A nanobody against an Erysipelothrix phosphatase

A phenylalanine in one of the target's helices offers a binder a broad, nonpolar ring to lean against. Beside it lie a short strand and several acidic residues. The target is a HAD-IB family phosphatase from Erysipelothrix, possibly a single domain of it, and the binder is a nanobody. All structures and binding effects here are model predictions, not experimental findings.

Target sequence: MNVYDFDKTIYDGDCATDFFFFSIKRNPKLLLAIKKLPFSFLRFKMKTISRTTMKESLYQYVKHIDHLESEVNDFWREHNHKIKGWYQLQKDESDLIISASPEFLIRPICEELGVHWMASKLDTHSGLYDGNNCYGEHKVPRYREFFTDEMMDDFYSDSLSDTPLAKLAKKAYLVKGNEIREWPLPALLDNETIYD

Starting nanobody: QVQLVESGGGLVQAGDSLRLSCAASGLTISKYVMGWFRQAPGREREFVASIFGDSPNTYGTDSVKGRFAISRDNAKNTMYLQMNSLKPEDTAVYYCAANRYLHSPDEFDYWGQGTQVTVSS

Predicted starting complex, target first:
């Protein structure tokens, strides 16, 4: 089974960011729901709140989207061309996508691709996470919910923050744009977690 | 119409073995993520084990590790849970469940009615 990160790995960009701007362009009044976001971002930079808490302030706009499922379908109709060509050529029905992006965005595109998925559980009615953000070392418990002893075959990510998950693969690859490299061996031997 | 029917439950002594079966209709188990869950009285339903793809690579919680084994027979469209070295704490209703895509043990789309397993000391 091959495992992939989504954003900047198999998708050209960041889908949560793309969806934010797509939504604001269609309904600028959504900005009113996040007028406290600059405060939350400053508090995050000052380390008085977590990244998760700061992202919850951002995701307040989502709960004010009328017909969210339809908006997400429209979004992917315009953005599914950003799935990278190298992935389209090698995708397989047994693939697993594991992403820090919210489930409400990841689920529809993964189901369109015909692949399995794990993502950050965000309640779209409250804008609050349910559990840990699916990022870095927190991807390991999510993988281990189903795969207690199995190693992945190949693992692909754009970020060394995924090194904890990369250590569970037979082979790991670092993706830069459309360039695929071997995962740096020093990172695999290092006992420290690296965050972006 | 999807149906999942569990069988093989019963009353047994501590240390005994049981094999549960989940016969599926309306879906092809080789195309689905198949799982076993259990619920003891007064407790939340917990994940036991799942099988996905060509390989049975998930053992459930630590409490069942090395004692329970999940398997399937694709020709019979049936999933199994082999339960060995049963303990009174394994007493629960056991459910089989199915989902088209693997994403979370809390969010399976299809559920069986359950089969009772009772382990006496």
């Amino acid at each position: 089974m091959n495992v992939y990160d989504f954003d900047k790995t198999i998708y050209d960009g960041d889908c949560a960011t793309d969806f934010f701007f797509f939504s604001i362009k269609r309904n600028p009044k959504l900005l009113l729901a996040i007028k406290k976001l600059p405060f939350s971002f400053l508090r995050f930079k000052m380390k008085t709140i977590s990244r998760t808490t700061m992202k919850e302030s951002l995701y307040q706009y989502v709960k004010h989207i009328d017909h969210l499922e339809s908006e997400v379908n429209d979004f992917w109709r315009e953005h599914n061309h950003k799935i990278k060509g190298w992935y389209q050529l090698q995708k397989d029905e047994s693939d697993l996508i594991i992403s820090a992006s919210p489930e409400f965005l990841i689920r529809p595109i993964c189901e369109e691709l015909g692949v399995h998925w794990m993502a950050s559980k965000l309640d779209t009615h409250s804008g609050l996470y349910d559990g840990n953000n699916c990022y870095g070392e927190h991807k390991v418990p999510r993988y281990r919910e189903f795969f207690t002893d199995e190693m992945m075959d190949d693992f692909y990510s754009d970020s060394l923050s995924d090194t904890p998950l990369a250590k569970l693969a037979k082979k790991a690859y670092l993706v830069k744009g459309n360039e695929i490299r071997e995962w740096p061996l020093p990172a695999l031997l290092d006992n420290e977690t690296i965050y972006d | 119409q999807v149906q999942l029917v569990e069988s093989g439950g019963g009353l047994v002594q501590a240390g005994d073995s049981l094999r549960l079966s989940c016969a599926a209709s309306g879906l092809t188990i080789s195309k689905y993520v198949m799982g076993w869950f259990r619920q003891a009285p007064g407790r939340e339903r917990e994940f036991v084990a799942s099988i996905f793809g060509d390989s049975p690579n998930t053992y459930g919680t630590d409490s069942v590790k090395g004692r329970f084994a999940i398997s399937r027979d694709n020709a019979k469209n049936t999933m199994y849970l082999q339960m060995n070295s049963l303990k009174p704490e394994d007493t629960a209703v056991y459910y089989c469940a199915a989902n088209r895509y693997l994403h979370s043990p809390d969010e399976f789309d299809y559920w069986g009615q359950g089969t009772q397993v009772t382990v006496s000391s």

Numbering runs sequentially along each chain, not by an antibody scheme. That phenylalanine is the target's Phe146, approached by the nanobody's CDR2 and CDR3 loops, while CDR3 also meets the strand from His116 to Met118. Every mutation is in the nanobody and is made on the working design, the best so far.

1. Would you expect proline 105 to histidine, in CDR3, to loosen the hold on the target? Prediction: no, it tightens it. Proline rests against the target's Glu145 and Phe146. Histidine does too, and also hydrogen-bonds to Glu145 through both side chain and backbone. Proline has no backbone NH to donate, so these bonds plausibly outweigh the loss of packing by the nanobody's Phe47 on Phe146 and Phe52 on Met1. His105 enters the working design.

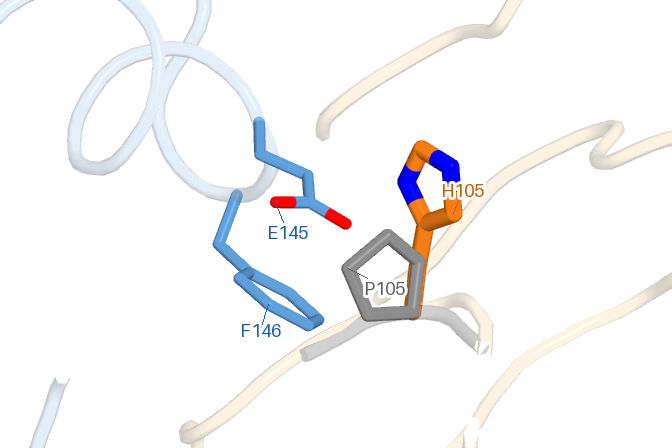
Proline 105 to histidine beside Glu145 and Phe146, with the old side chain gray, the new one orange and target residues blue. Throughout, dashed lines are the polar contacts of just the one model drawn; the text counts only contacts that most of the models share.

2. Does the variant with tyrosine 101 to arginine, in CDR3, gain or lose affinity? Prediction: it loses a great deal. Tyrosine lies across the target's Glu111 and the stretch from Gly114 to Trp117. With arginine, the model cannot place the nanobody reliably. A flexible, charged chain may be a poor substitute for a flat ring here, even with a glutamate nearby. Tyr101 stays.

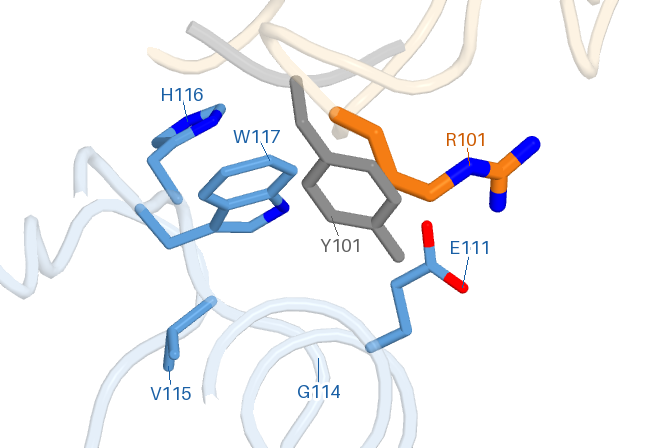
Tyrosine 101 to arginine, with the target's Glu111 and Gly114 to Trp117.

3. How do asparagine 57 to serine in CDR2 and histidine 105 to tyrosine in CDR3 together change affinity? Prediction: they lower it sharply. Asn57 has no consistent partner, whereas His105 bonds to the target's Glu145 and packs against Phe146. No dependable arrangement emerges for the variant. The larger tyrosine might crowd that spot, but the two effects cannot be separated. Neither mutation is kept.

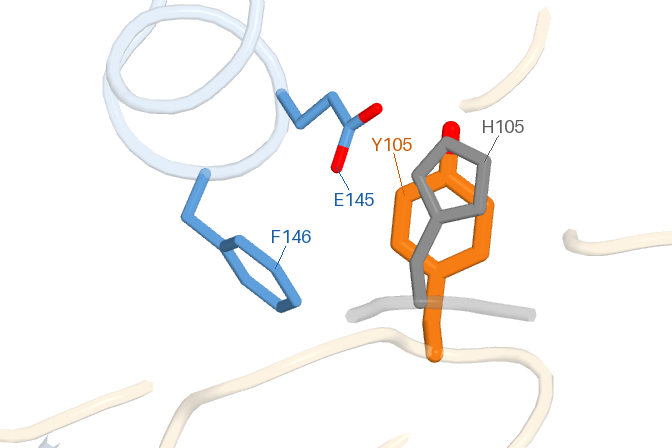
Histidine 105 to tyrosine near the target's Glu145 and Phe146.

4. Would one anticipate weaker binding from threonine 58 to serine in CDR2, plus arginine 100 to tyrosine and leucine 102 to asparagine in CDR3? Prediction: yes, far weaker. Thr58 touches the target's Phe146 and bonds to its backbone, while Arg100 only grazes His116. Leu102 nestles among His116, Phe146 and Phe147. The variant's placement is uncertain. Putting a polar amide among those rings is a likely cost, though it is not tested alone. All three are dropped.

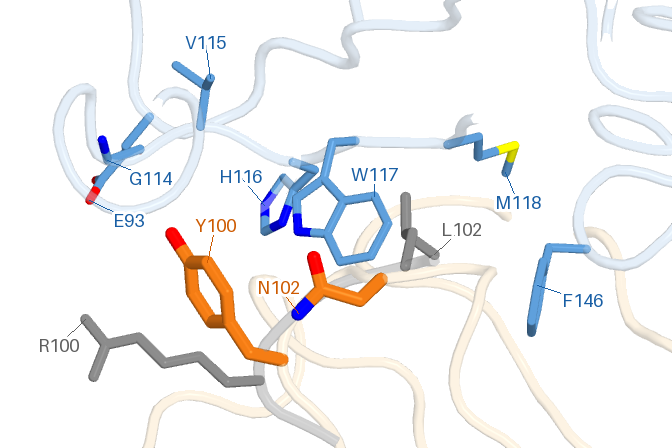
Leucine 102 to asparagine and arginine 100 to tyrosine, with target residues including His116, Trp117 and Phe146.

5. Is binding better, worse or the same with serine 50 to tryptophan and phenylalanine 52 to leucine in CDR2, plus histidine 105 to isoleucine? Prediction: better. Serine scarcely reaches the target's Phe146, whereas tryptophan packs against Phe146 and Phe147 and hydrogen-bonds to the Phe146 backbone. Leu52 keeps contact with His116 but gives up Phe147. Ile105 retains the packing and the backbone bond to Glu145, losing the side-chain bond. The nanobody's Tyr59 also gains packing on Thr148. Fuller coverage of the target's rings may help, but the credit belongs to the set, and all three carry forward.

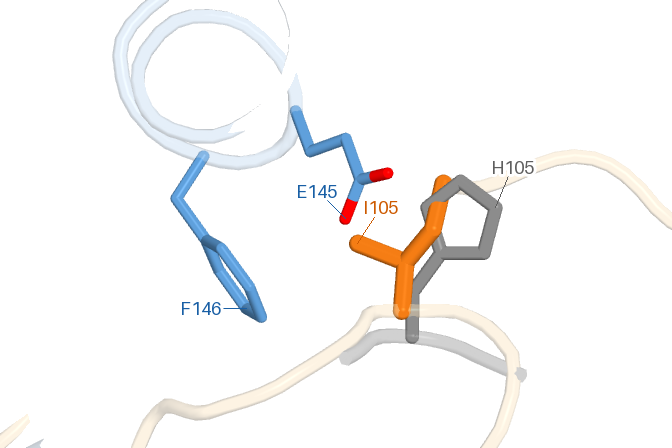
Histidine 105 to isoleucine beside the target's Glu145 and Phe146.

6. If tyrosine 101 to aspartate were adopted, would it be worth keeping? Prediction: no, binding declines steeply. The tyrosine still covers the target's Glu111 and Gly114 to Trp117, and the variant yields no trustworthy complex. Aspartate is too short to span that surface and would bring negative charge near Glu111. Since arginine also fares badly, losing the ring seems a better explanation than the sign of the charge. Tyr101 remains.

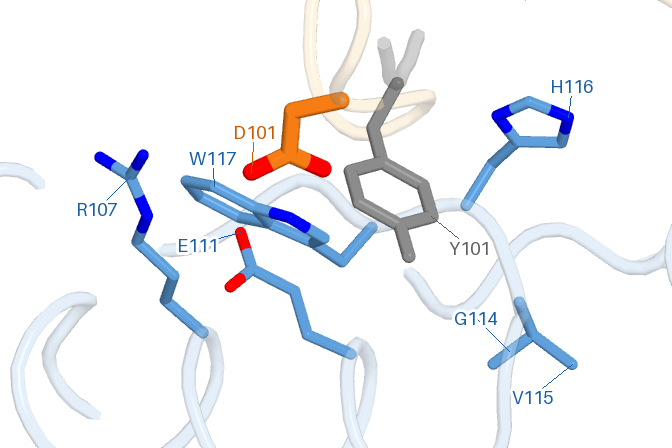
Tyrosine 101 to aspartate, overlaid on the earlier design's pose, with the target's Arg107, Glu111 and Gly114 to Trp117.

7. Would you expect tyrosine 59 to glutamate in CDR2, with glutamate 107 to arginine and phenylalanine 108 to leucine in CDR3, to loosen the hold? Prediction: yes, considerably. Arg107 turns a like-charge encounter with the target's Glu103 into a salt bridge. However, Leu108 loses the phenylalanine's contact with Phe146. Glu59 gives up tyrosine's contacts with Glu145 and Phe146, bonding instead to the backbone of Thr148 and Asp149, close to the negative charges of Asp149 and Glu150. Repulsion and lost packing may together outweigh the salt bridge. None is retained.

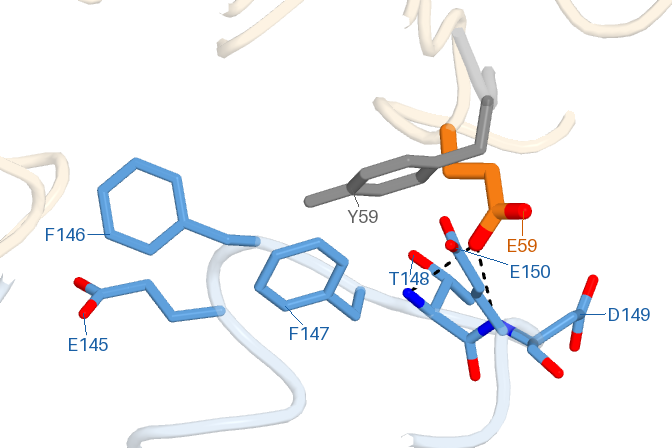
Tyrosine 59 to glutamate beside the target's Glu145 to Glu150.

8. Does the variant with valine 33 to arginine, in CDR1, gain or lose affinity? Prediction: it loses heavily. Valine just brushes the target's His116, while arginine reaches Phe146. Around it, the nanobody's Trp50 loses its bond to the Phe146 backbone, Leu52 shifts from His116 to Phe147, and Tyr59 stops packing on Thr148. The long side chain appears to gain its contact by unsettling its neighbors. Val33 stays.

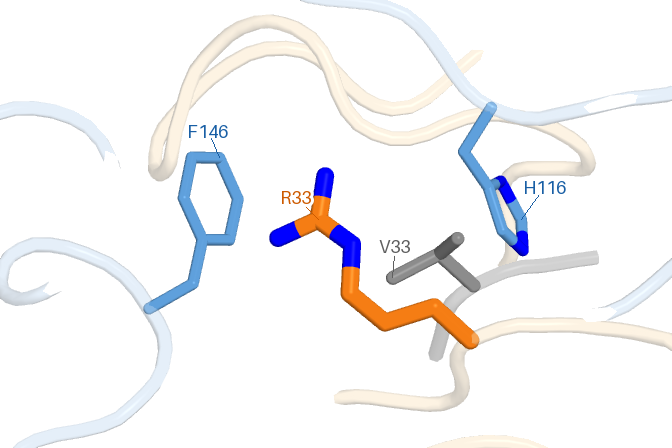
Valine 33 to arginine near the target's His116 and Phe146.

9. How does isoleucine 105 to leucine change affinity? Prediction: it lowers it. Both isomers pack against the target's Glu145 and Phe146, but the backbone hydrogen bond to Glu145 disappears with leucine. Moving the side chain's branch point may shift the loop enough to break that bond. Ile105 is retained.

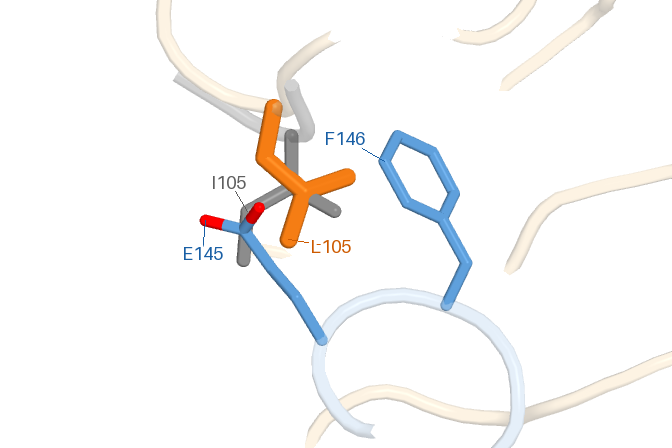
Isoleucine 105 to leucine against the target's Glu145 and Phe146.

10. Would one anticipate weaker binding from tyrosine 59 to glutamine? Prediction: no, better binding is anticipated. Tyrosine bonds to the target's Glu145 backbone and packs on Phe146 and Thr148. Glutamine still leans on Phe146 and hydrogen-bonds to both its backbone and Thr148. A neutral amide can donate and accept hydrogen bonds, which probably suits this acidic edge without the repulsion glutamate brings. Gln59 joins the working design.

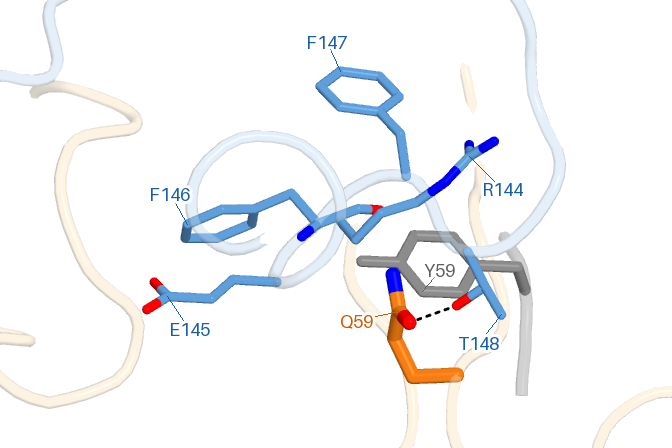
Tyrosine 59 to glutamine, with the old binder overlaid on the new pose, beside the target's Arg144 to Thr148.

11. Is binding better, worse or the same with histidine 103 to glycine, in CDR3? Prediction: worse. Histidine packs against the target's Trp117. Glycine replaces that with a backbone-to-backbone hydrogen bond and keeps the backbone bond to Arg142. The nanobody's Leu102 also gains contact with Met118, and its Asp109 pairs with the target's Arg107. These gains apparently fail to repay the lost ring contact and a floppier loop. His103 stays.

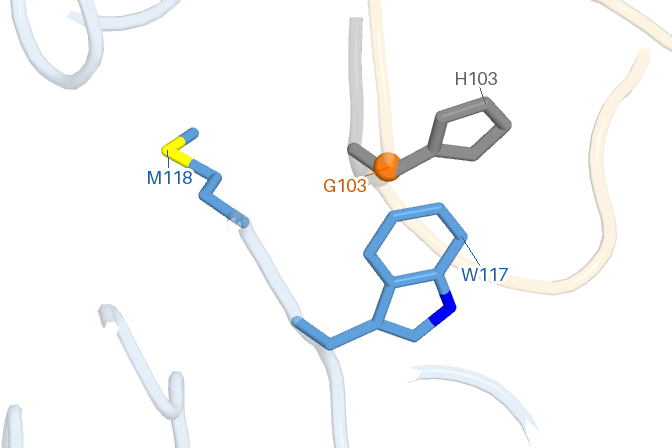
Histidine 103 to glycine near the target's Trp117 and Met118.

12. If glutamate 107 to leucine were adopted, would it be worth keeping? Prediction: no, binding declines. The glutamate sits near the target's Glu103, so removing its charge might seem helpful, but leucine finds no lasting partner. The contacts do not explain the decline. Glu107 remains.

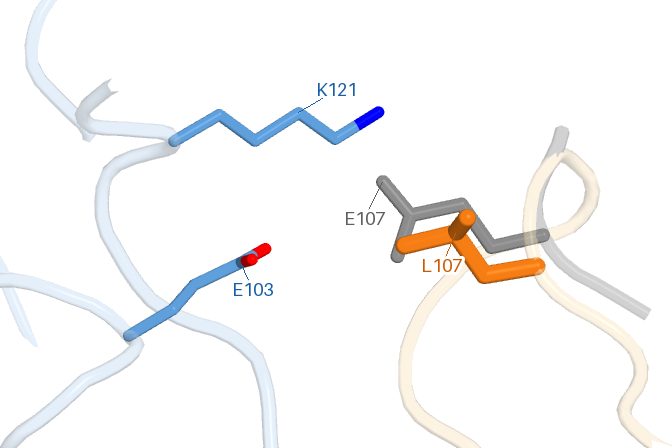
Glutamate 107 to leucine, with the target's Glu103 and Lys121.

13. Would you expect tyrosine 101 to leucine to loosen the hold? Prediction: yes, greatly. Leucine offers a nonpolar replacement for the ring lying over the target's Glu111 and Gly114 to Trp117, yet the model settles on no convincing binding position. Taken with arginine and aspartate, this suggests that the surface needs tyrosine's broad, flat shape, and that hydrophobicity alone is insufficient. Tyr101 is kept.

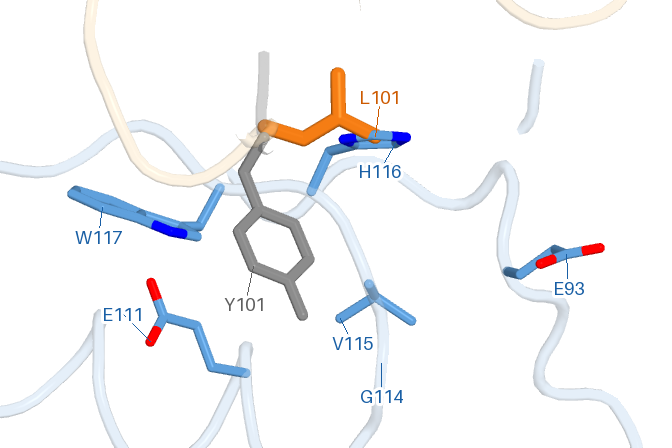
Tyrosine 101 to leucine, overlaid on the earlier design's pose, with target residues including Glu111, His116 and Trp117.

14. Does the variant with isoleucine 105 to lysine and glutamate 107 to aspartate gain or lose affinity? Prediction: it gains. In the current working design, Ile105 packs on the target's Glu145 and Phe146 but no longer makes the backbone bond to Glu145. Lysine keeps the packing and restores the bond. Asp107 remains near the target's Glu103, and the nanobody's Asp106 now approaches Glu145, both like-charge pairings. The restored bond and a positive charge in acidic surroundings may help, though neither mutation is tested alone. Both carry forward.

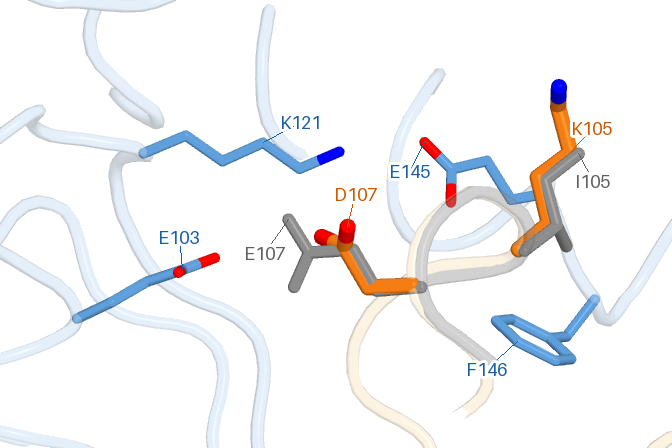
Isoleucine 105 to lysine and glutamate 107 to aspartate, with the target's Glu103, Lys121, Glu145 and Phe146.

15. How do lysine 31 to tyrosine in CDR1, and arginine 100 to alanine and serine 104 to aspartate in CDR3, change affinity? Prediction: they lower it greatly. Lys31 makes no regular contact, Arg100 skims the target's His116, and Ser104 hydrogen-bonds to Lys121. Aspartate could in principle pair with that lysine, but the variant cannot be positioned with confidence, so the cause is unresolved. All three are discarded.

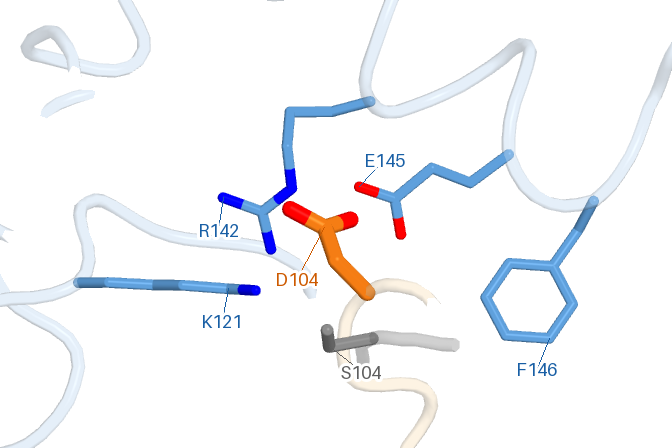
Serine 104 to aspartate, overlaid on the earlier design's pose, with the target's Lys121, Arg142, Glu145 and Phe146.

Design 14 is the best overall, with a confidently modelled interface and far better predicted binding than the start. It carries Trp50, Leu52, Gln59, Lys105 and Asp107.

Final nanobody: QVQLVESGGGLVQAGDSLRLSCAASGLTISKYVMGWFRQAPGREREFVAWILGDSPNTQGTDSVKGRFAISRDNAKNTMYLQMNSLKPEDTAVYYCAANRYLHSKDDFDYWGQGTQVTVSS

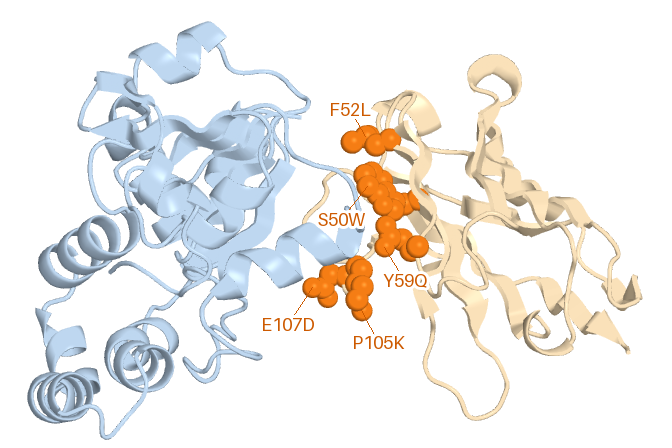
The final complex, with the target pale blue, the nanobody pale orange and side chains that differ from the start as orange spheres.

The predictions favor a binder that surrounds the target's Phe146 with aromatic and aliphatic side chains, here Phe47, Trp50, Leu102 and Phe108. Along the target's strand, they favor tyrosine at binder position 101 and a histidine ring at 103 against Trp117. Position 105 does best when it both packs and bonds through its backbone to Glu145, and position 59 suits a neutral amide reaching Thr148 and the Phe146 backbone. At the edges, the nanobody's Lys65 pairs with Asp149, and its Ser104 and Asp106 engage Lys121.

The predictions argue against replacing Tyr101 with a charged or aliphatic residue, putting arginine at 33, or using leucine at 105 or 107. Glutamate at 59 and asparagine at 102 are also suspect, though each is seen only alongside other mutations. Here, a new salt bridge or one less like-charge pairing does not ensure better predicted binding, and the favored designs all preserve the packing around Phe146 and the neighboring strand.